Researcher: The target is the addiction module toxin RelE from Tannerella sp. oral taxon 808: MKKLRFSTKARKDLKRYRNQPERMRRLFAVIDVLLKDERLPEAFKMHGLSGRYTGCLECHVENDFLLIWRDEEENCLYVLRVGTHSELFGS

The starting nanobody, numbered sequentially, is: QVQLQESGGGTVQPGGSLKLSCSAAPESDDEILFMGWFRQAPGQEREFVAGINLFFGIKYYADSVKGRFTISRDNAMNAVYLQMNSVKAEDTAVYYCAAGRILTPRVPNPGDYYWGQGTQVTVSS

Predicted complex (target, then binder):
């Protein structure tokens, strides 16, 4: 089972959602699947990212609620960002 | 490897209250993401009761205990408490503290939790 770490930006992202417990519960259920190295169901649309996020993976916890992470050394799941498409990719 | 110490079990009358305690001896604390309580009555499967996510303090309750039981934690002591109010005969069970290597409560899986020895709660007149 992997270790879990959050980037500074991901921790700020999560604080934005602290008053939305059902969304947070869904997010943590997805992270649990990743920590156990289990396959996410196809509905989560897991895929690799390119460009500045090369080496990172993304999935759709909800239709417009995204999780971006990467695997790091020492069997670590490193969560980079959490949020809507606009929050993570908007200008 | 995590060592869990439970206490507070005993006999209580219906409608009464009881408080269970569980502490975790820190050894590799980065592995523990969830702490909570499961229970098992004779001839039944172990079932989730209540718990708390250690990263963000999100509390989980089984429907059968919502409004009657309250989970809380003491961050300084790596401890969780289960306040059991308005107890019923069906709450009679062995209560197990669980320290989860996962963020959410799930059907018990040996790899998902470290388990305490269990403490008996008996609700009787």
């Amino acid at each position: 089972m992997k270790k879990l770490r959050f980037s500074t930006k991901a921790r700020k992202d999560l604080k934005r959602y602290r008053n939305q417990p059902e969304r947070m519960r869904r997010l943590f259920a997805v992270i649990d699947v990743l920590l156990k190295d289990e396959r996410l169901p196809e509905a989560f649309k897991m895929h690799g990212l390119s460009g500045r996020y090369t080496g990172c993976l993304e999935c759709h916890v909800e239709n417009d609620f995204l999780l971006i992470w990467r695997d790091e050394e020492e069997n670590c799941l490193y969560v980079l960002r959490v949020g809507t498409h606009s929050e993570l990719f908007g200008s | 490897q995590v060592q869990l110490q439970e206490s507070g079990g005993g006999t209580v009358q219906p409608g009464g209250s009881l408080k269970l305690s569980c502490s975790a001896a820190p050894e590799s604390d980065d592995e523990i993401l969830f702490m909570g309580w499961f229970r098992q009555a004779p001839g039944q499967e172990r079932e989730f009761v209540a718990g708390i996510n250690l990263f963000f303090g999100i509390k989980y309750y089984a429907d059968s205990v919502k409004g009657r039981f309250t989970i809380s934690r003491d961050n300084a002591m790596n401890a969780v408490y289960l306040q059991m109010n308005s107890v019923k005969a069906e709450d009679t069970a062995v209560y197990y503290c669980a320290a989860g290597r996962i963020l959410t409560p799930r059907v018990p899986n040996p790899g998902d939790y470290y388990w305490g020895q269990g403490t008996q709660v008996t609700v009787s007149s």

Modeller: All structures here are computed, so every binding effect is a prediction rather than a measurement.

Researcher: The first round is L103V/T104E, in the binder's CDR3. L103 rests on target L4, F28 and I31, T104 contacts target F28 and A29, and both hydrogen-bond to target D32.

Modeller: Predicted binding is weaker, with no reliable placement of the nanobody. Valine may reach too little of the hydrophobic surface, and glutamate would bring negative charge beside D32.

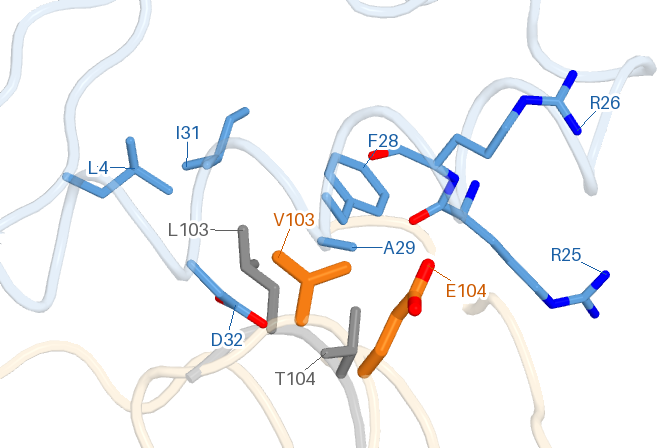
L103V/T104E overlaid on the earlier pose near target L4, F28 and D32, with old side chains gray, new ones orange and target residues blue. Only one of the repeated predictions is pictured each time, with dashes for its possible hydrogen bonds; the text goes by what most predictions agree on, which may be fewer bonds.

Researcher: What about I58F/I102L? In CDR2, I58 lies against target M24, R25 and F28; in CDR3, I102 meets target M1 and D32.

Modeller: The pair strongly outperforms in silico and becomes the baseline. F58 adds target R18 and P21, and L102 adds target L35 and K36, though binder F55 loses target L4. The broad ring and reshaped aliphatic chain probably cover more of the helical surface, but their contributions can't be separated.

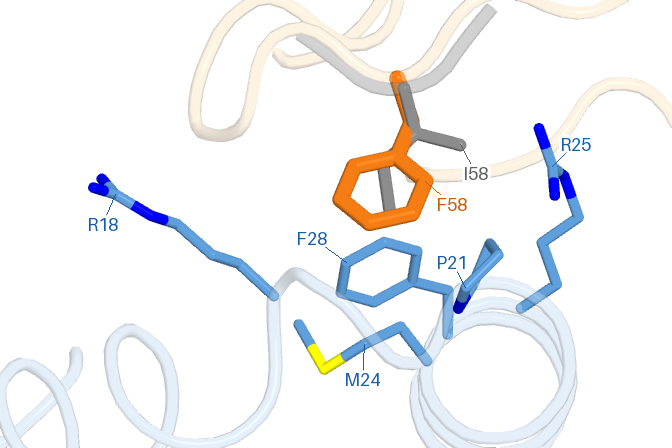
I58F with target R18, P21, M24, R25 and F28.

Researcher: Next is R101Y/L102F. Binder R101 contacts target M1, and L102 spans target M1, D32, L35 and K36.

Modeller: That is predicted to be strongly deleterious. Y101 only grazes M1 and L35, and F102 keeps just D32. Binder F55 gains target R11, but K59 and Y60 lose target R25. Adjacent rings may fit poorly here, shifting the binder.

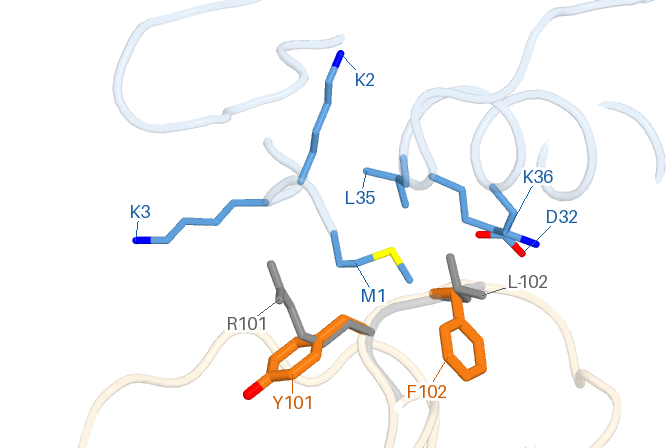
R101Y/L102F near target M1, D32, L35 and K36.

Researcher: And D30E/Y60Q? D30, in CDR1, has no lasting target contact, while Y60, in CDR2, leans on target R25.

Modeller: It underperforms badly in silico, and its binding position is uncertain. Losing an aromatic face against arginine is a plausible cause, though D30E could contribute.

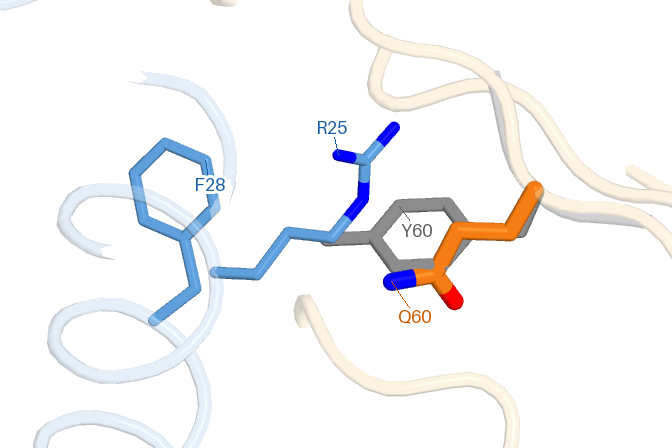
Y60Q overlaid on the earlier pose beside target R25 and F28.

Researcher: Consider N53D/F58M in CDR2. N53 brushes target F28, and F58 covers the patch from target R18 to F28.

Modeller: Predicted binding is much weaker, without a dependable pose. Methionine lacks the flat ring, and aspartate may be costly to bury near F28.

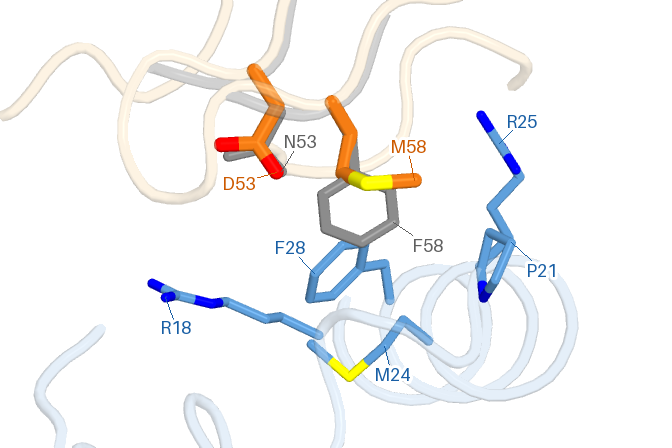
N53D/F58M overlaid on the earlier pose near target M24, R25 and F28.

Researcher: How about E31Q/F55L? E31, in CDR1, skims target L4, and F55, in CDR2, sits against target F6.

Modeller: This is predicted to be beneficial and becomes the baseline. Q31 nestles against L4 and hydrogen-bonds to its backbone, while L55 only lightly meets L4 and F6. Unlike glutamate, a neutral amide can donate a hydrogen bond, which may suit this strand, though neither swap is tested alone.

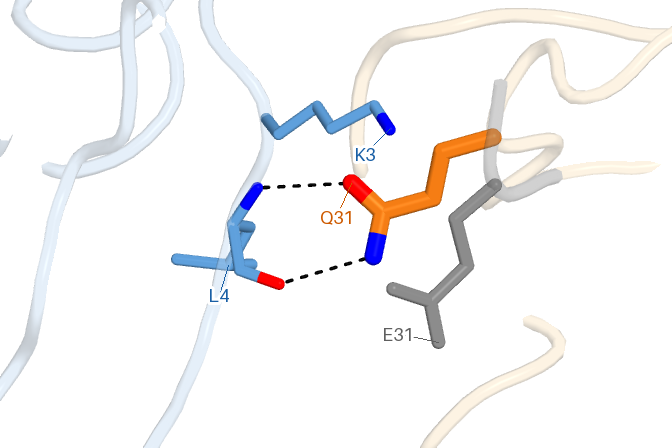
E31Q beside target K3 and L4.

Researcher: Then comes D30F/G100T, in CDR1 and CDR3. Neither original residue steadily touches the target.

Modeller: The variant underperforms in silico. The new residues also stay clear of the target; binder L33 gains target L4, while F58 loses target R25. Replacing flexible glycine might disturb CDR3, but the contacts offer no direct explanation.

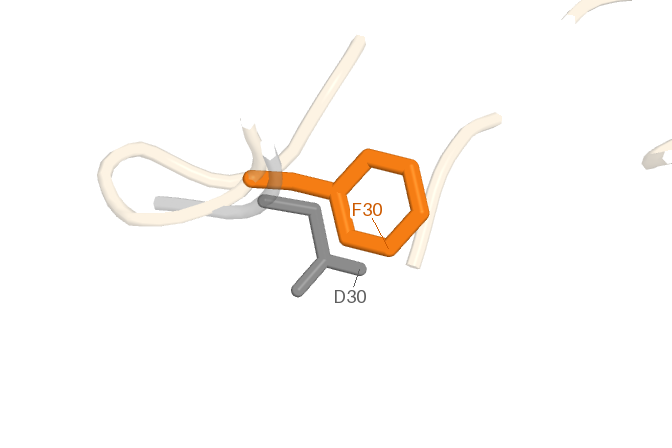
D30F, with no target residue near enough to draw.

Researcher: What of F56R/F58Y in CDR2? F56 contacts target F6, L14 and F28, and F58 now contacts target P21, M24, R25 and F28.

Modeller: It is predicted to be highly deleterious, leaving the pose unresolved. Arginine would put charge among hydrophobic side chains, so tyrosine's added hydroxyl needn't be the cause.

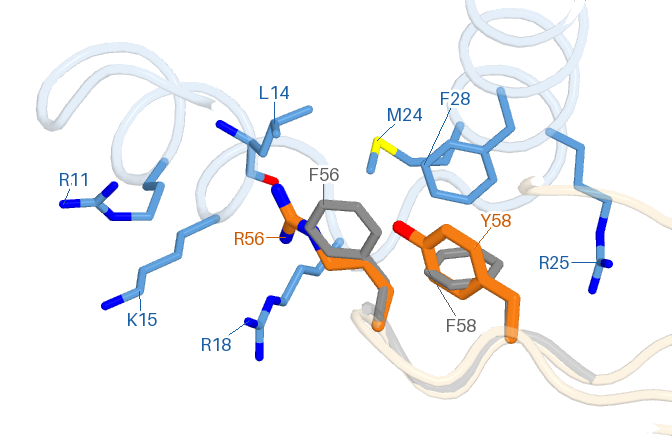
F56R/F58Y overlaid on the earlier pose near target L14, M24 and F28.

Researcher: Now D30F/K59T. Binder D30 is away from the interface, and K59, in CDR2, hydrogen-bonds through its backbone to target R25.

Modeller: This is predicted to be neutral, so the baseline stays. T59 keeps the bond, which needs no lysine side chain. F30 makes no stable contact, and binder L33 again gains target L4. That points toward G100T as the earlier liability.

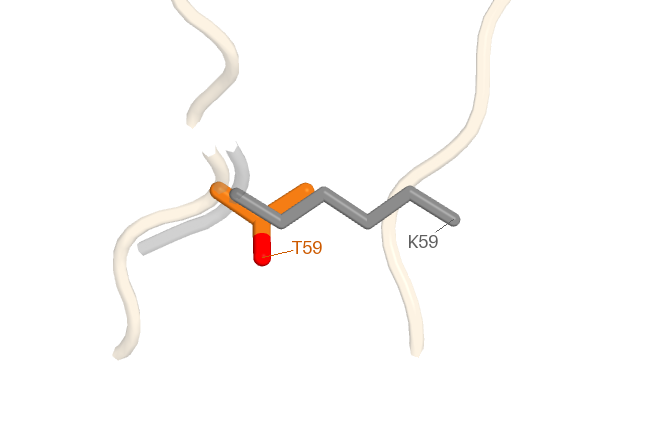
K59T, with no target residue within drawing range.

Researcher: And K59T/V107G? Besides K59 with its bond to target R25, this changes V107, a CDR3 residue without persistent target contact.

Modeller: Predicted binding is about the same, and neither swap is kept. The backbone bond survives and G107 stays off the target, so valine seems dispensable.

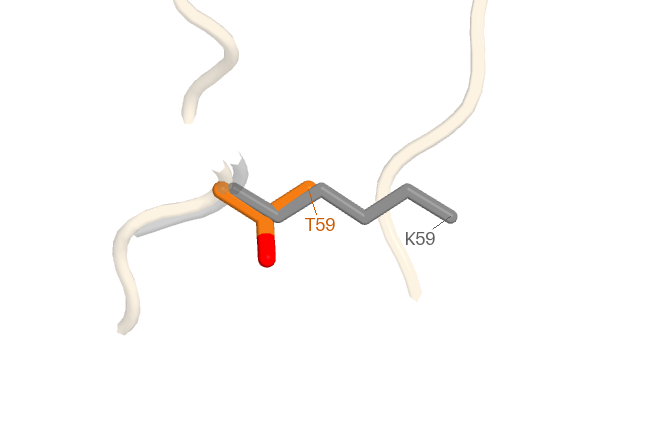
K59T, shown without target residues because none is close enough.

Researcher: What about K59T/P108A, at the same R25-bonding position and another CDR3 residue clear of the target?

Modeller: Again it is predicted to be neutral, leaving the baseline unchanged. T59 holds its bond and A108 makes no regular contact. The loop apparently tolerates losing proline's rigidity.

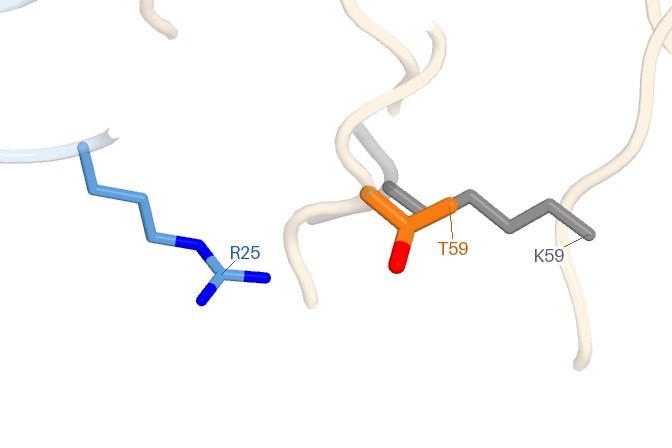
K59T beside target R25.

Researcher: Take F58I/L103N. F58 spans target P21 to F28, while L103 contacts target L4, F28 and I31 and bonds to D32 through its backbone.

Modeller: Predicted binding is far weaker, with no trustworthy docking position. Restoring isoleucine probably shrinks coverage, and polar asparagine is a poor match for leucine's hydrophobic surroundings.

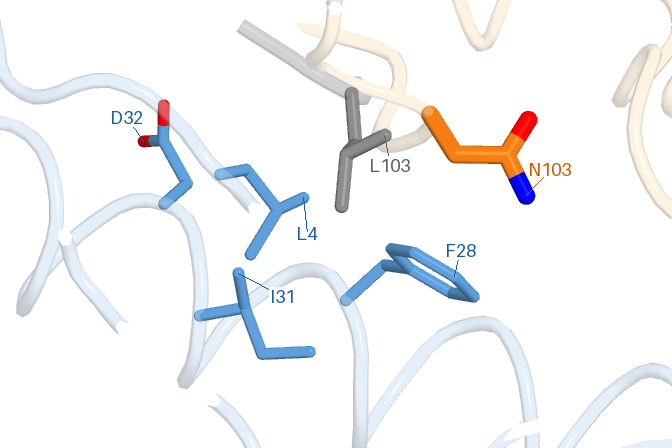
L103N near target L4, F28, I31 and D32.

Researcher: Next, R101Y/T104I. R101 meets target M1; T104 touches target F28 and bonds to D32 through both backbone and side chain.

Modeller: This substantially underperforms in silico. Y101 keeps M1, and I104 contacts F28 and A29 but retains only the backbone bond. Binder Q31 gains target K3, yet F58 and K59 lose target R25, and L102 loses target L35. The missing hydroxyl may matter, although R101Y also appeared in an earlier losing pair.

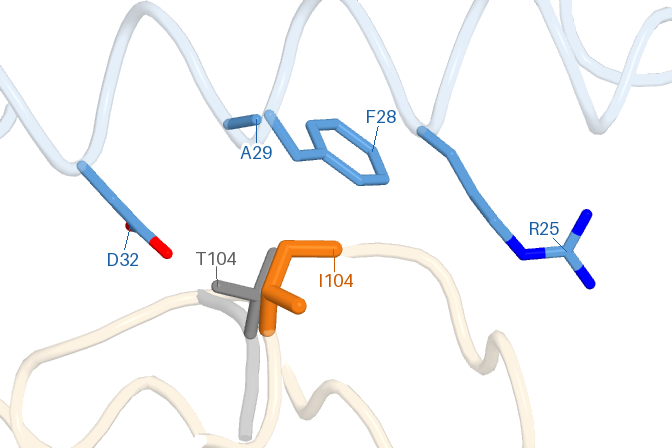
T104I near target F28, A29 and D32.

Researcher: How does L103F/R106S fare? L103 sits against target L4, F28 and I31, and R106, also in CDR3, just reaches target D32 and V33.

Modeller: It is predicted to be markedly deleterious. F103 keeps leucine's contacts and also presses on D32, while S106 leaves the target. Binder F58 loses target R25, and T104 loses target F28. The larger ring may nudge its neighbours away, and removing positive charge near D32 could hurt too.

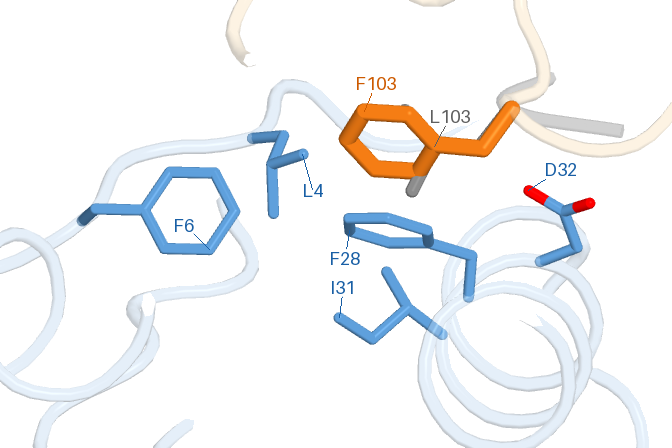
L103F among target L4, F6, F28, I31 and D32.

Researcher: And L103F/T104G, at the neighbours that both touch target F28 and bond to D32?

Modeller: Predicted binding is much weaker here too. F103 makes the same contacts as last round, and G104 keeps only its backbone bond. Binder F56 loses target F6, and F58 again loses target R25. Crowding by F103 fits both rounds, while the lost hydroxyl echoes T104I.

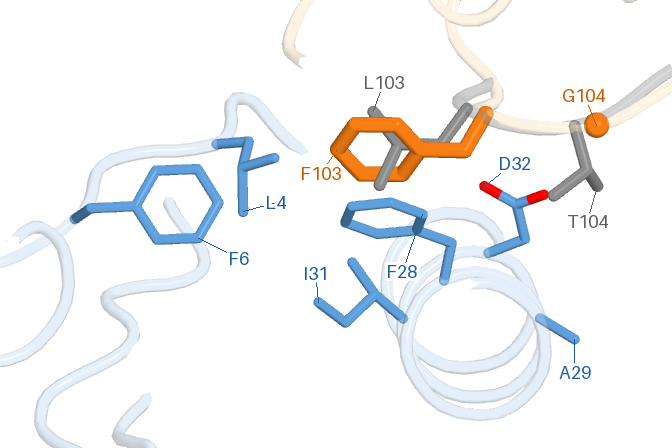
L103F/T104G near target L4, F28, I31 and D32.

Researcher: What about D29S/F58E? D29, in CDR1, grazes target K3, and F58 covers target P21, M24, R25 and F28.

Modeller: The pair heavily underperforms in silico and yields no credible pose. Glutamate could in principle pair with R25, but probably can't replace the ring's nonpolar surface. The effect of D29S remains unclear.

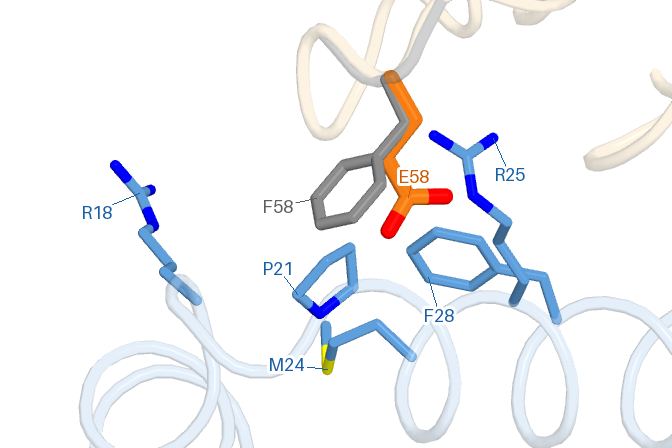
F58E overlaid on the earlier pose near target M24, R25 and F28.

Researcher: Then F58R/R101F, with F58 on that same patch and R101 against target M1?

Modeller: It is predicted to be severely deleterious, and the binder's placement is unreliable. Arginine at 58 would face the like-charged target R25, and a ring at 101 may again fit poorly.

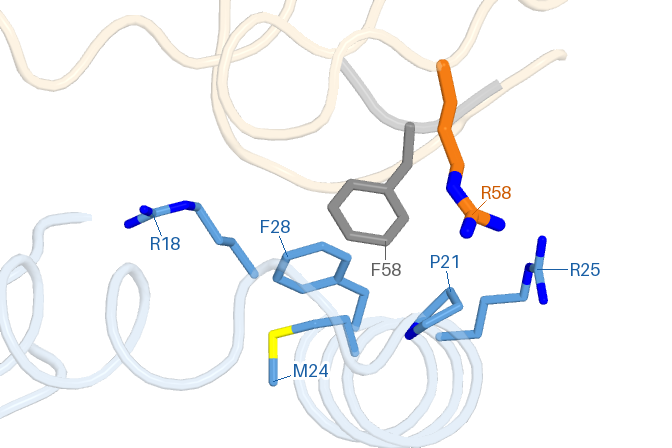
F58R near target R18, P21, M24, R25 and F28.

Researcher: Which design is best overall?

Modeller: E31Q/F55L/I58F/I102L, whose predicted binding is much stronger than the start's, with a confidently modelled interface: QVQLQESGGGTVQPGGSLKLSCSAAPESDDQILFMGWFRQAPGQEREFVAGINLLFGFKYYADSVKGRFTISRDNAMNAVYLQMNSVKAEDTAVYYCAAGRLLTPRVPNPGDYYWGQGTQVTVSS

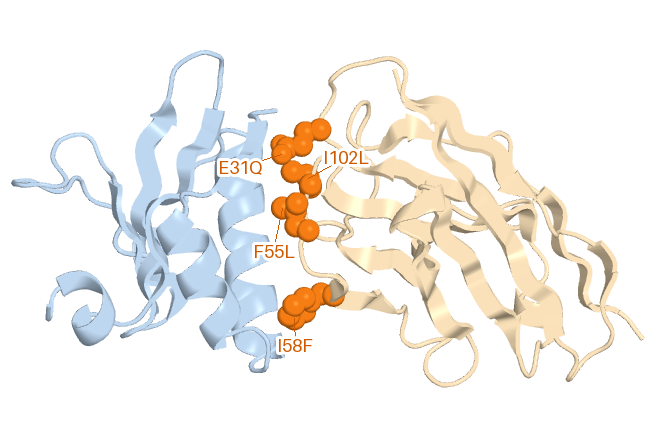
The final complex, with target pale blue, binder pale orange and side chains differing from the start as orange spheres.

Researcher: What does this target want from a binder?

Modeller: The predictions favor hydrophobic coverage around target F28: phenylalanine at binder 56 and 58, and leucine at 103. Binder L102 extends that coverage to target M1, L35 and K36, with R101 also on M1. Polar contacts complete the interface: binder Q31 bonds to the target's L4 backbone, T104's hydroxyl and the backbones of 103 and 104 engage target D32, and the backbone of 59 holds target R25, with Y60's ring alongside.

Binder positions 30, 59, 107 and 108 appear tolerant. Since the swaps came in pairs, individual blame is tentative, but the predictions disfavor charge at 56 or 58, rings at 101 to 103, a smaller or polar residue at 103, and replacing F58, Y60, G100 or T104.